# Fitting a minibinder to the molybdopterin synthase sulfur carrier subunit

Nonpolar side chains favor burial, whereas charged groups and exposed backbone need water or polar partners. The site considered here, on the molybdopterin synthase sulfur carrier subunit from Actinomycetes, presented all three to a helical, 86-residue minibinder. Every structure and every gain, loss or tie below was computed rather than measured.

Target sequence: MITVRYFAGAREAAGVTTEQLGGPTTVAALRDSLAGAHPRLTDVLPRCALLVAGARATDDAAEISDGVTVDVLPPFAGG

Starting binder: SVSEELLEEVFGKREKLFETFAEAYIILREEGRPASRTLEVLFDLLAVDPEFARRLRELIEVILRTPFEVVARALREGLRILREQQ

Here is the predicted structure of the unmutated complex.
Amino acid sequence: MITVRYFAGAREAAGVTTEQLGGPTTVAALRDSLAGAHPRLTDVLPRCALLVAGARATDDAAEISDGVTVDVLPPFAGG
Amino acid sequence: SVSEELLEEVFGKREKLFETFAEAYIILREEGRPASRTLEVLFDLLAVDPEFARRLRELIEVILRTPFEVVARALREGLRILREQQ
């Protein structure tokens, strides 16, 4: 299982603080799954940063191992 | 020291940035992640504007010299005030 944890506005859009998803997966597949599970995230999630085990994900093809925590941080543009 | 005045100077009217920084820093630190790595990640995510990046870097230097319990108290106070003004 992969734990997904939402912060600030991402939490408000998702409607939950945390959830667990089946793993392993990729960054791209995870984004798709989260948008599918939480329609309100569809507009904001592409602009969110993902921290995979505390490190910023920069490669959509990167694998996310089972047992990892992914932190979803909302967009920061527009101050 | 980390104070309400310094937080106001750095974040100003950028309430969503402050909320994200404060929540993320507290949670990641409480789960045992090192301060400098946590701040480096948050800086990379938040510092999209050169002027804000400069102010945030100054705050980060103060945070690194301040005990976490003091930083966490200041950030929680800021969050409480922000949420009461909504």
């Amino acid at each position: 299982m992969i734990t997904v944890r939402y912060f600030a506005g991402a939490r408000e859009a998702a409607g939950v603080t945390t959830e667990q998803l089946g793993g392993p997966t990729t960054v791209a597949a995870l984004r798709d799954s989260l948008a599918g599970a939480h329609p309100r995230l569809t507009d904001v999630l592409p602009r969110c940063a993902l921290l995979v085990a505390g490190a910023r994900a920069t490669d959509d093809a990167a694998e996310i191992s089972d047992g990892v925590t992914v932190d979803v941080l909302p967009p920061f543009a527009g101050g | 020291s980390v104070s309400e005045e310094l937080l106001e100077e750095v974040f100003g009217k950028r309430e969503k940035l402050f909320e994200t920084f404060a929540e993320a820093y507290i949670i990641l630190r409480e789960e045992g992640r090192p301060a400098s790595r946590t701040l480096e990640v948050l800086f990379d995510l938040l510092a999209v504007d050169p002027e804000f990046a400069r102010r945030l870097r100054e705050l980060i230097e103060v945070i690194l010299r301040t005990p976490f319990e003091v930083v966490a108290r200041a950030l929680r106070e800021g969050l409480r005030i922000l949420r009461e003004q909504q």

Each variant was made from the best design so far, called the parent sequence. Residues belong to the binder unless identified as the target's.

## 1. R33K

Loop residue R33 lay against target A53 and hydrogen-bonded to its backbone. With R33K in place, the binder was predicted to bind about as well, and the parent sequence was retained. Lysine only grazed target A53 and G54, while T20 gained contact with target L73 and E23 with target F7. These contacts may have offset the lost hydrogen bond.

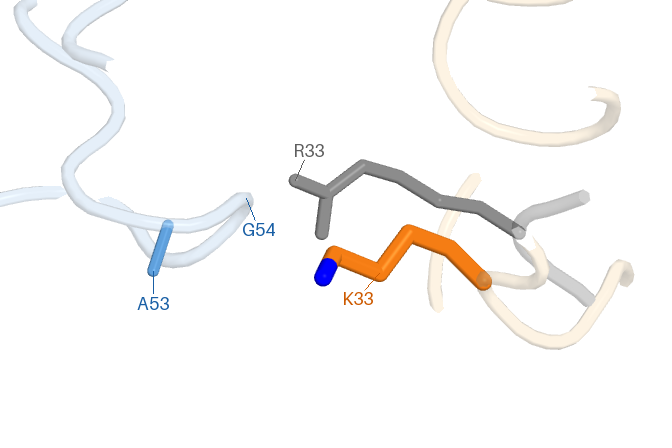
R33K beside target A53 and G54, with the old side chain gray, the new one orange and target residues blue. Only one of the repeated predictions is pictured each time, with dashes for its possible hydrogen bonds; a bond that most other predictions lack is treated as absent in the text.

## 2. R83K

R83, in helix 5, sat near the like charge of target R11. R83K made for an essentially unchanged binder in the predictions and was not kept. Lysine had no persistent target contact, and V48 gained one with target F76. Any repulsion from the arginine apparently cost little.

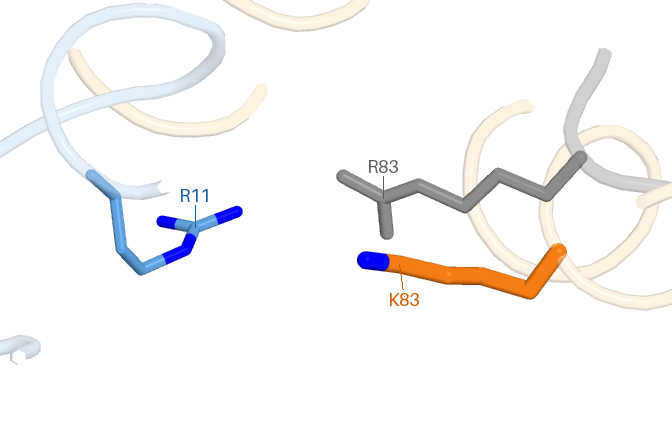
R83K shown with target R11.

## 3. L28R

L28, in helix 2, lightly brushed target R5, L51 and D71. Relative to the parent sequence, L28R was predicted to disfavor complex formation and was set aside. The variant could not be placed reliably on the target, so no contacts were available to explain the loss.

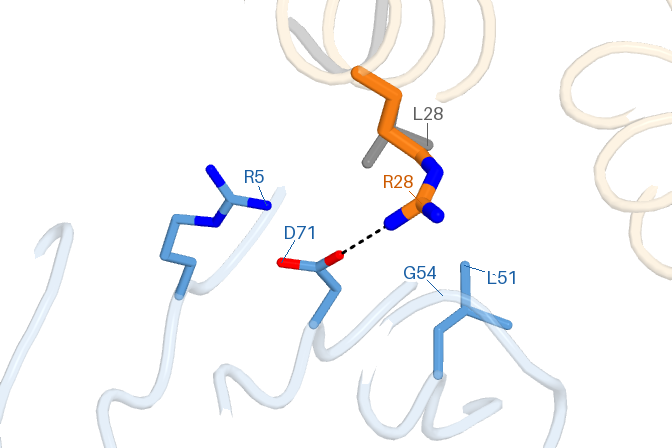
L28R shown with target R5, L51, G54 and D71.

## 4. E31L

E31, in helix 2, formed a salt bridge with target R5. With E31L in place, predicted binding was weaker, and glutamate stayed. No dependable binding geometry emerged. Leucine cannot form a salt bridge, making loss of the charge pair a plausible cause.

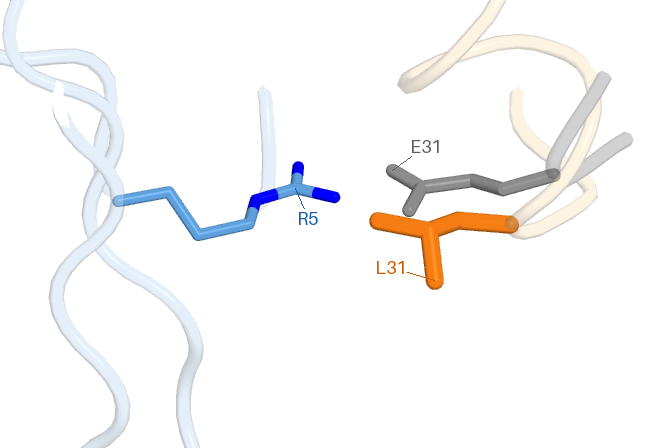
E31L shown with target R5.

## 5. I27A

I27, in helix 2, rested against target F7. I27A made for a better predicted binder and entered the parent sequence. Alanine still touched the ring, while T20 gained contact with target L73 and E23 with target F7. The smaller side chain may have let the helix settle more closely.

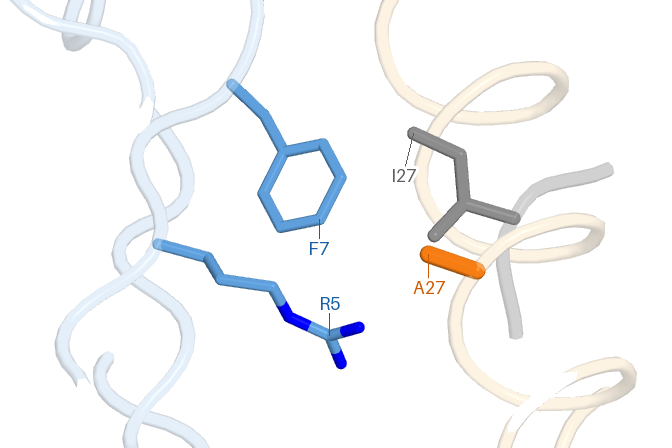
I27A shown with target R5 and F7.

## 6. R33L

R33 still held target A53 through packing and a backbone hydrogen bond. In the model, R33L seemed to disfavor complex formation, and it was dropped. Leucine only skimmed target G54, and T20 lost contact with target L73. Since lysine had been tolerated, the position probably benefited from a long, positively charged side chain.

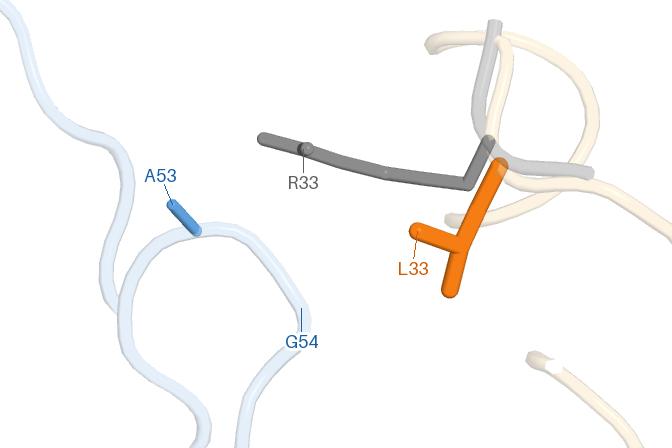
R33L shown with target A53 and G54.

## 7. E31R

E31 paired with target R5 but also lay near the like charge of target D71. With E31R in place, the binder was predicted to bind far worse, and the parent sequence stood. Arginine formed a salt bridge with target D71 and touched target T69, but brought positive charge close to target R5. R33 also shifted its packing from target A53 to G54. Repulsion and the disturbed loop contact probably outweighed the new salt bridge.

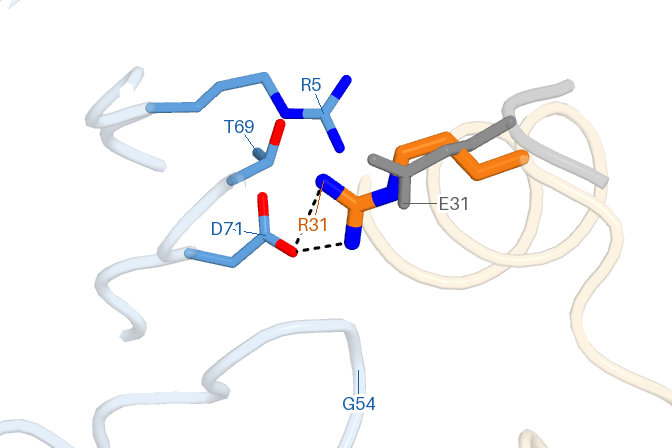
E31R shown with target R5, G54, T69 and D71.

## 8. L45I

L45, in helix 3, contacted target A49 and R56. L45I made for a stronger binder in the computation and was carried forward. Isoleucine kept both contacts and added target L51 and L73, while D44 gained a salt bridge with target R56. Branching nearer the backbone apparently suited this largely nonpolar patch.

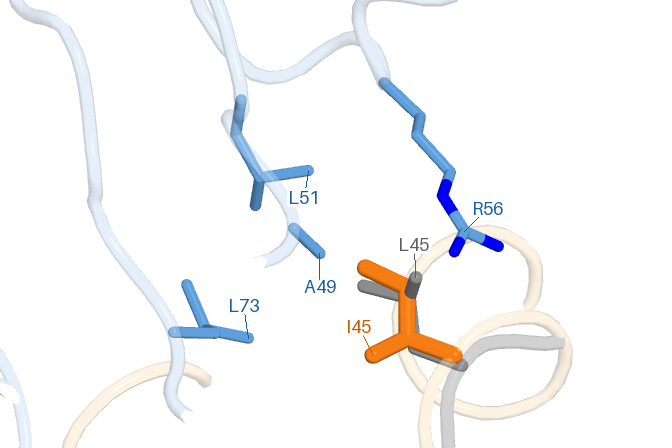
L45I shown with target A49, L51, R56 and L73.

## 9. T20W

T20, in helix 2, leaned on target L73. Relative to the parent sequence, T20W was predicted to disfavor complex formation strongly and was rejected. Tryptophan touched target A8, L73 and P74 and hydrogen-bonded to the proline's backbone. Elsewhere, R33 gained contact with target G54, and E19 lost contact with target A8. The added contacts did not explain the large loss, although the bulky ring may have displaced the helix.

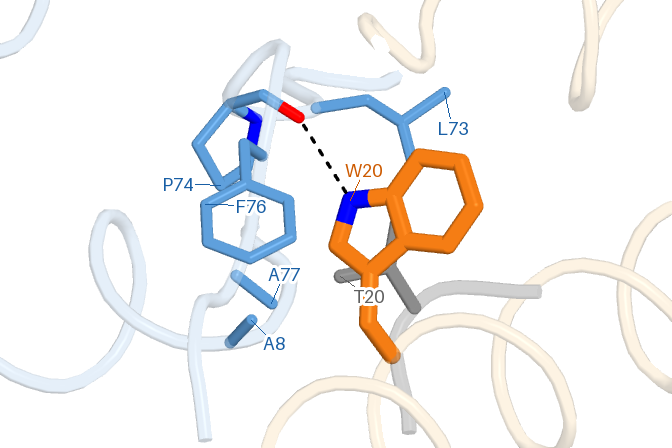
T20W shown with target A8, L73, P74, F76 and A77.

## 10. E23F

E23, in helix 2, touched target F7 and formed a salt bridge with target R11. With E23F in place, computed binding weakened, so glutamate was retained. Phenylalanine still met target F7, now joined by T20, but the salt bridge disappeared. E19 lost contact with target A8, and R83 no longer lay near target R11. Aromatic packing seemingly could not replace the charge pair.

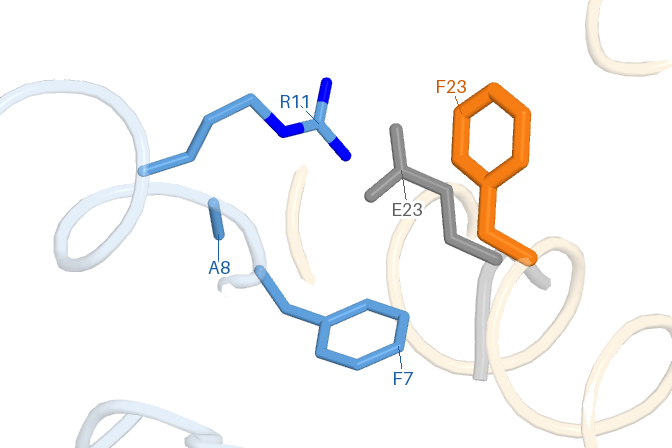
E23F shown with target F7, A8 and R11.

## 11. E31D

E31 remained paired with target R5. E31D made for a better predicted binder and joined the parent sequence. Aspartate preserved the salt bridge, though near the like charge of target D71. Alongside the leucine and arginine results, this suggested a preference for negative charge. The contacts did not reveal why the shorter acid fared better.

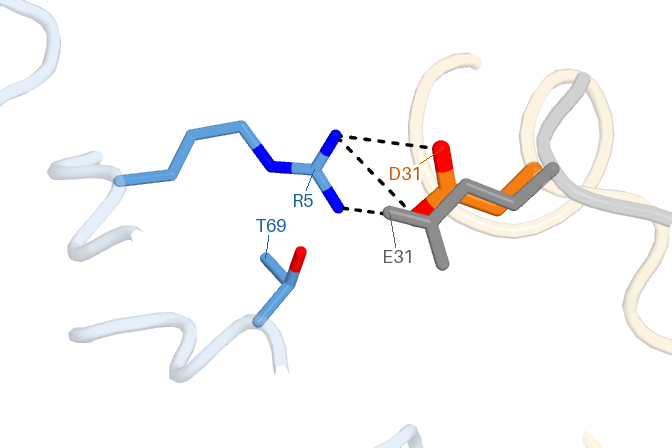
E31D shown with target R5 and T69.

## 12. R33D

R33 linked its loop to the backbone of target A53. R33D was computed to disfavor complex formation by a wide margin and was discarded. The model found no reliable arrangement for the complex. Shortening the side chain and reversing its charge probably both mattered, and a carboxylate cannot donate a hydrogen bond to a backbone carbonyl.

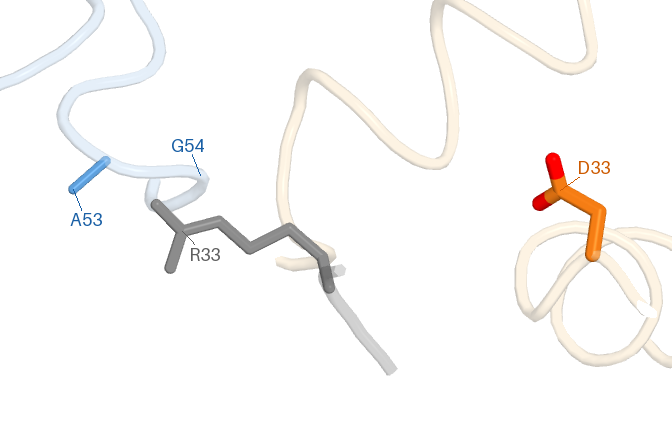
The R33D variant laid onto the earlier design's pose, with target A53 and G54.

## 13. K16G

K16, in helix 2, made only glancing contact with target G79. With K16G in place, the binder was predicted to bind better, and the substitution was kept. Glycine made no lasting target contact, so the interface offered no clear explanation, particularly as glycine usually destabilizes helices.

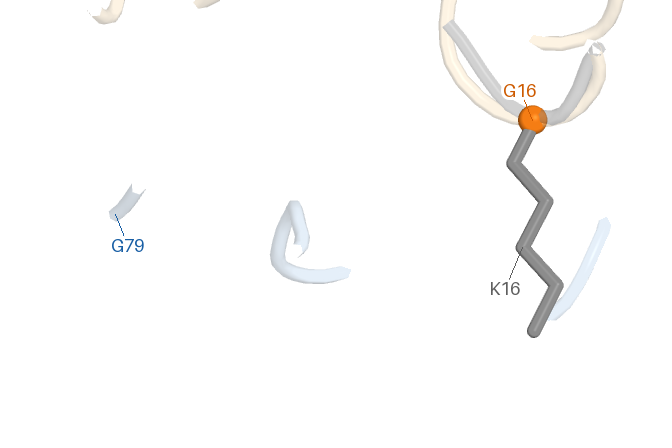
K16G shown with target G79.

## 14. L17D

L17, in helix 2, sat against target F76. L17D made for a binder of about the same predicted strength, leaving the parent sequence unchanged. Aspartate still touched the ring and hydrogen-bonded to the backbone of target A77 and G78. R14 gained packing and a backbone hydrogen bond at target G78, while I45 lost contact with target L73. Polar gains may have balanced nonpolar losses.

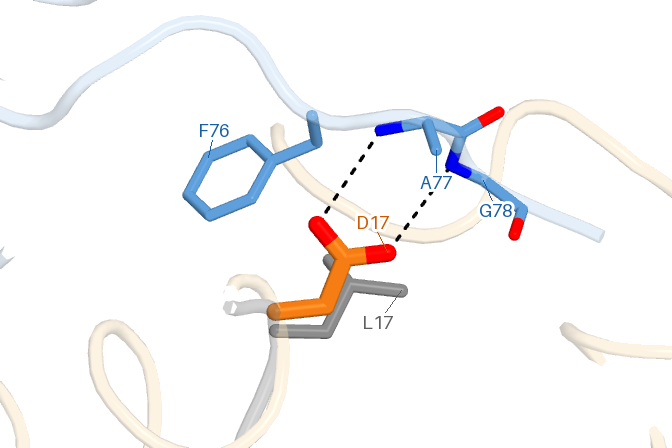
L17D shown with target F76, A77 and G78.

## 15. E19D

E19, in helix 2, touched target A8 and formed a salt bridge with target R11, near the like charge of target E12. Relative to the parent sequence, E19D was predicted to disfavor complex formation and was not adopted. Aspartate kept the alanine contact but lost the salt bridge, probably for lack of reach. E23 also lost its hydrogen bond to target A8, T20 its contact with target P74, and I45 its contact with target L73.

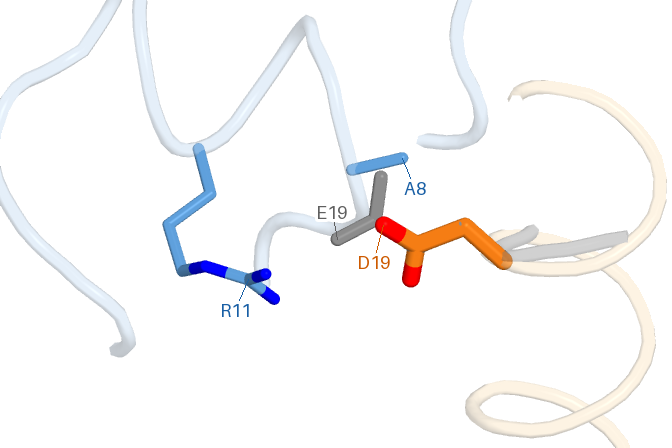
E19D shown with target A8 and R11.

## 16. R33N

In the parent sequence, R33 touched target A53 and hydrogen-bonded to its backbone. With R33N in place, predicted binding was far weaker, and arginine stayed. No trustworthy placement on the target emerged. Asparagine can donate hydrogen bonds, but presumably lacked the reach or charge that arginine and lysine shared.

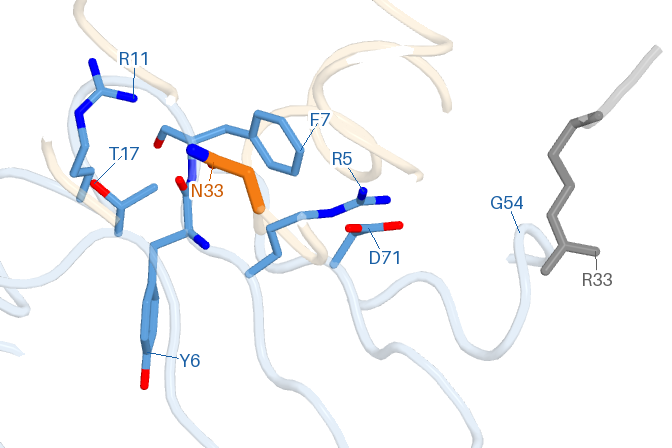
The R33N variant laid onto the earlier design's pose, with target residues including R5, F7, G54 and D71.

## What the target wants from a binder

The best design carried K16G/I27A/E31D/L45I. It ranked far above the start in predicted binding, and its interface was modelled with confidence.

Final binder: SVSEELLEEVFGKREGLFETFAEAYIALREDGRPASRTLEVLFDILAVDPEFARRLRELIEVILRTPFEVVARALREGLRILREQQ

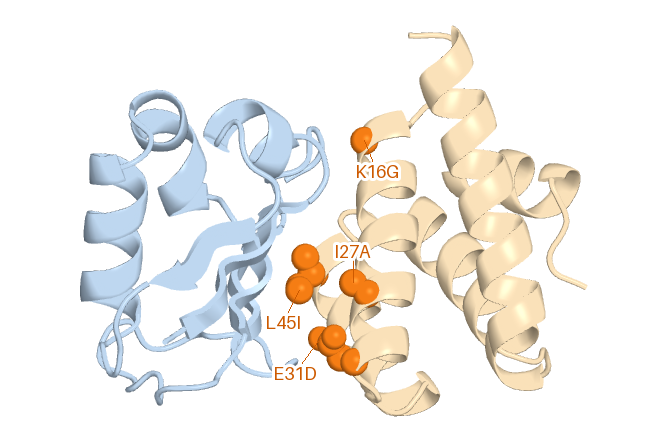
The final complex, with the target pale blue, the binder pale orange and side chains that differ from the start as orange spheres.

The predictions favored compact side chains along helix 2: A24 and A27 against target F7, and T20 against target L73, P74 and F76. In helix 3, V41 covered target L51, and the branched I45 spanned target A49, L51, R56, L73 and F76. L17, L46 and V48 also met target F76, although position 17 tolerated aspartate. Glycine was preferred to lysine at position 16 for reasons that remained unclear.

Around this core, the favored design matched acids to the target's arginines: E19 and E23 to target R11, D31 to target R5, and D44 to target R56. Length appeared to matter, with glutamate preferred at position 19 and aspartate at 31. At position 33, beside target A53, the predictions favored a long, basic side chain.

They disfavored tryptophan at position 20, arginine at 28, shorter neutral or acidic residues at 33, and substitutions that broke the salt bridges at 19, 23 or 31, even when other contacts formed in exchange.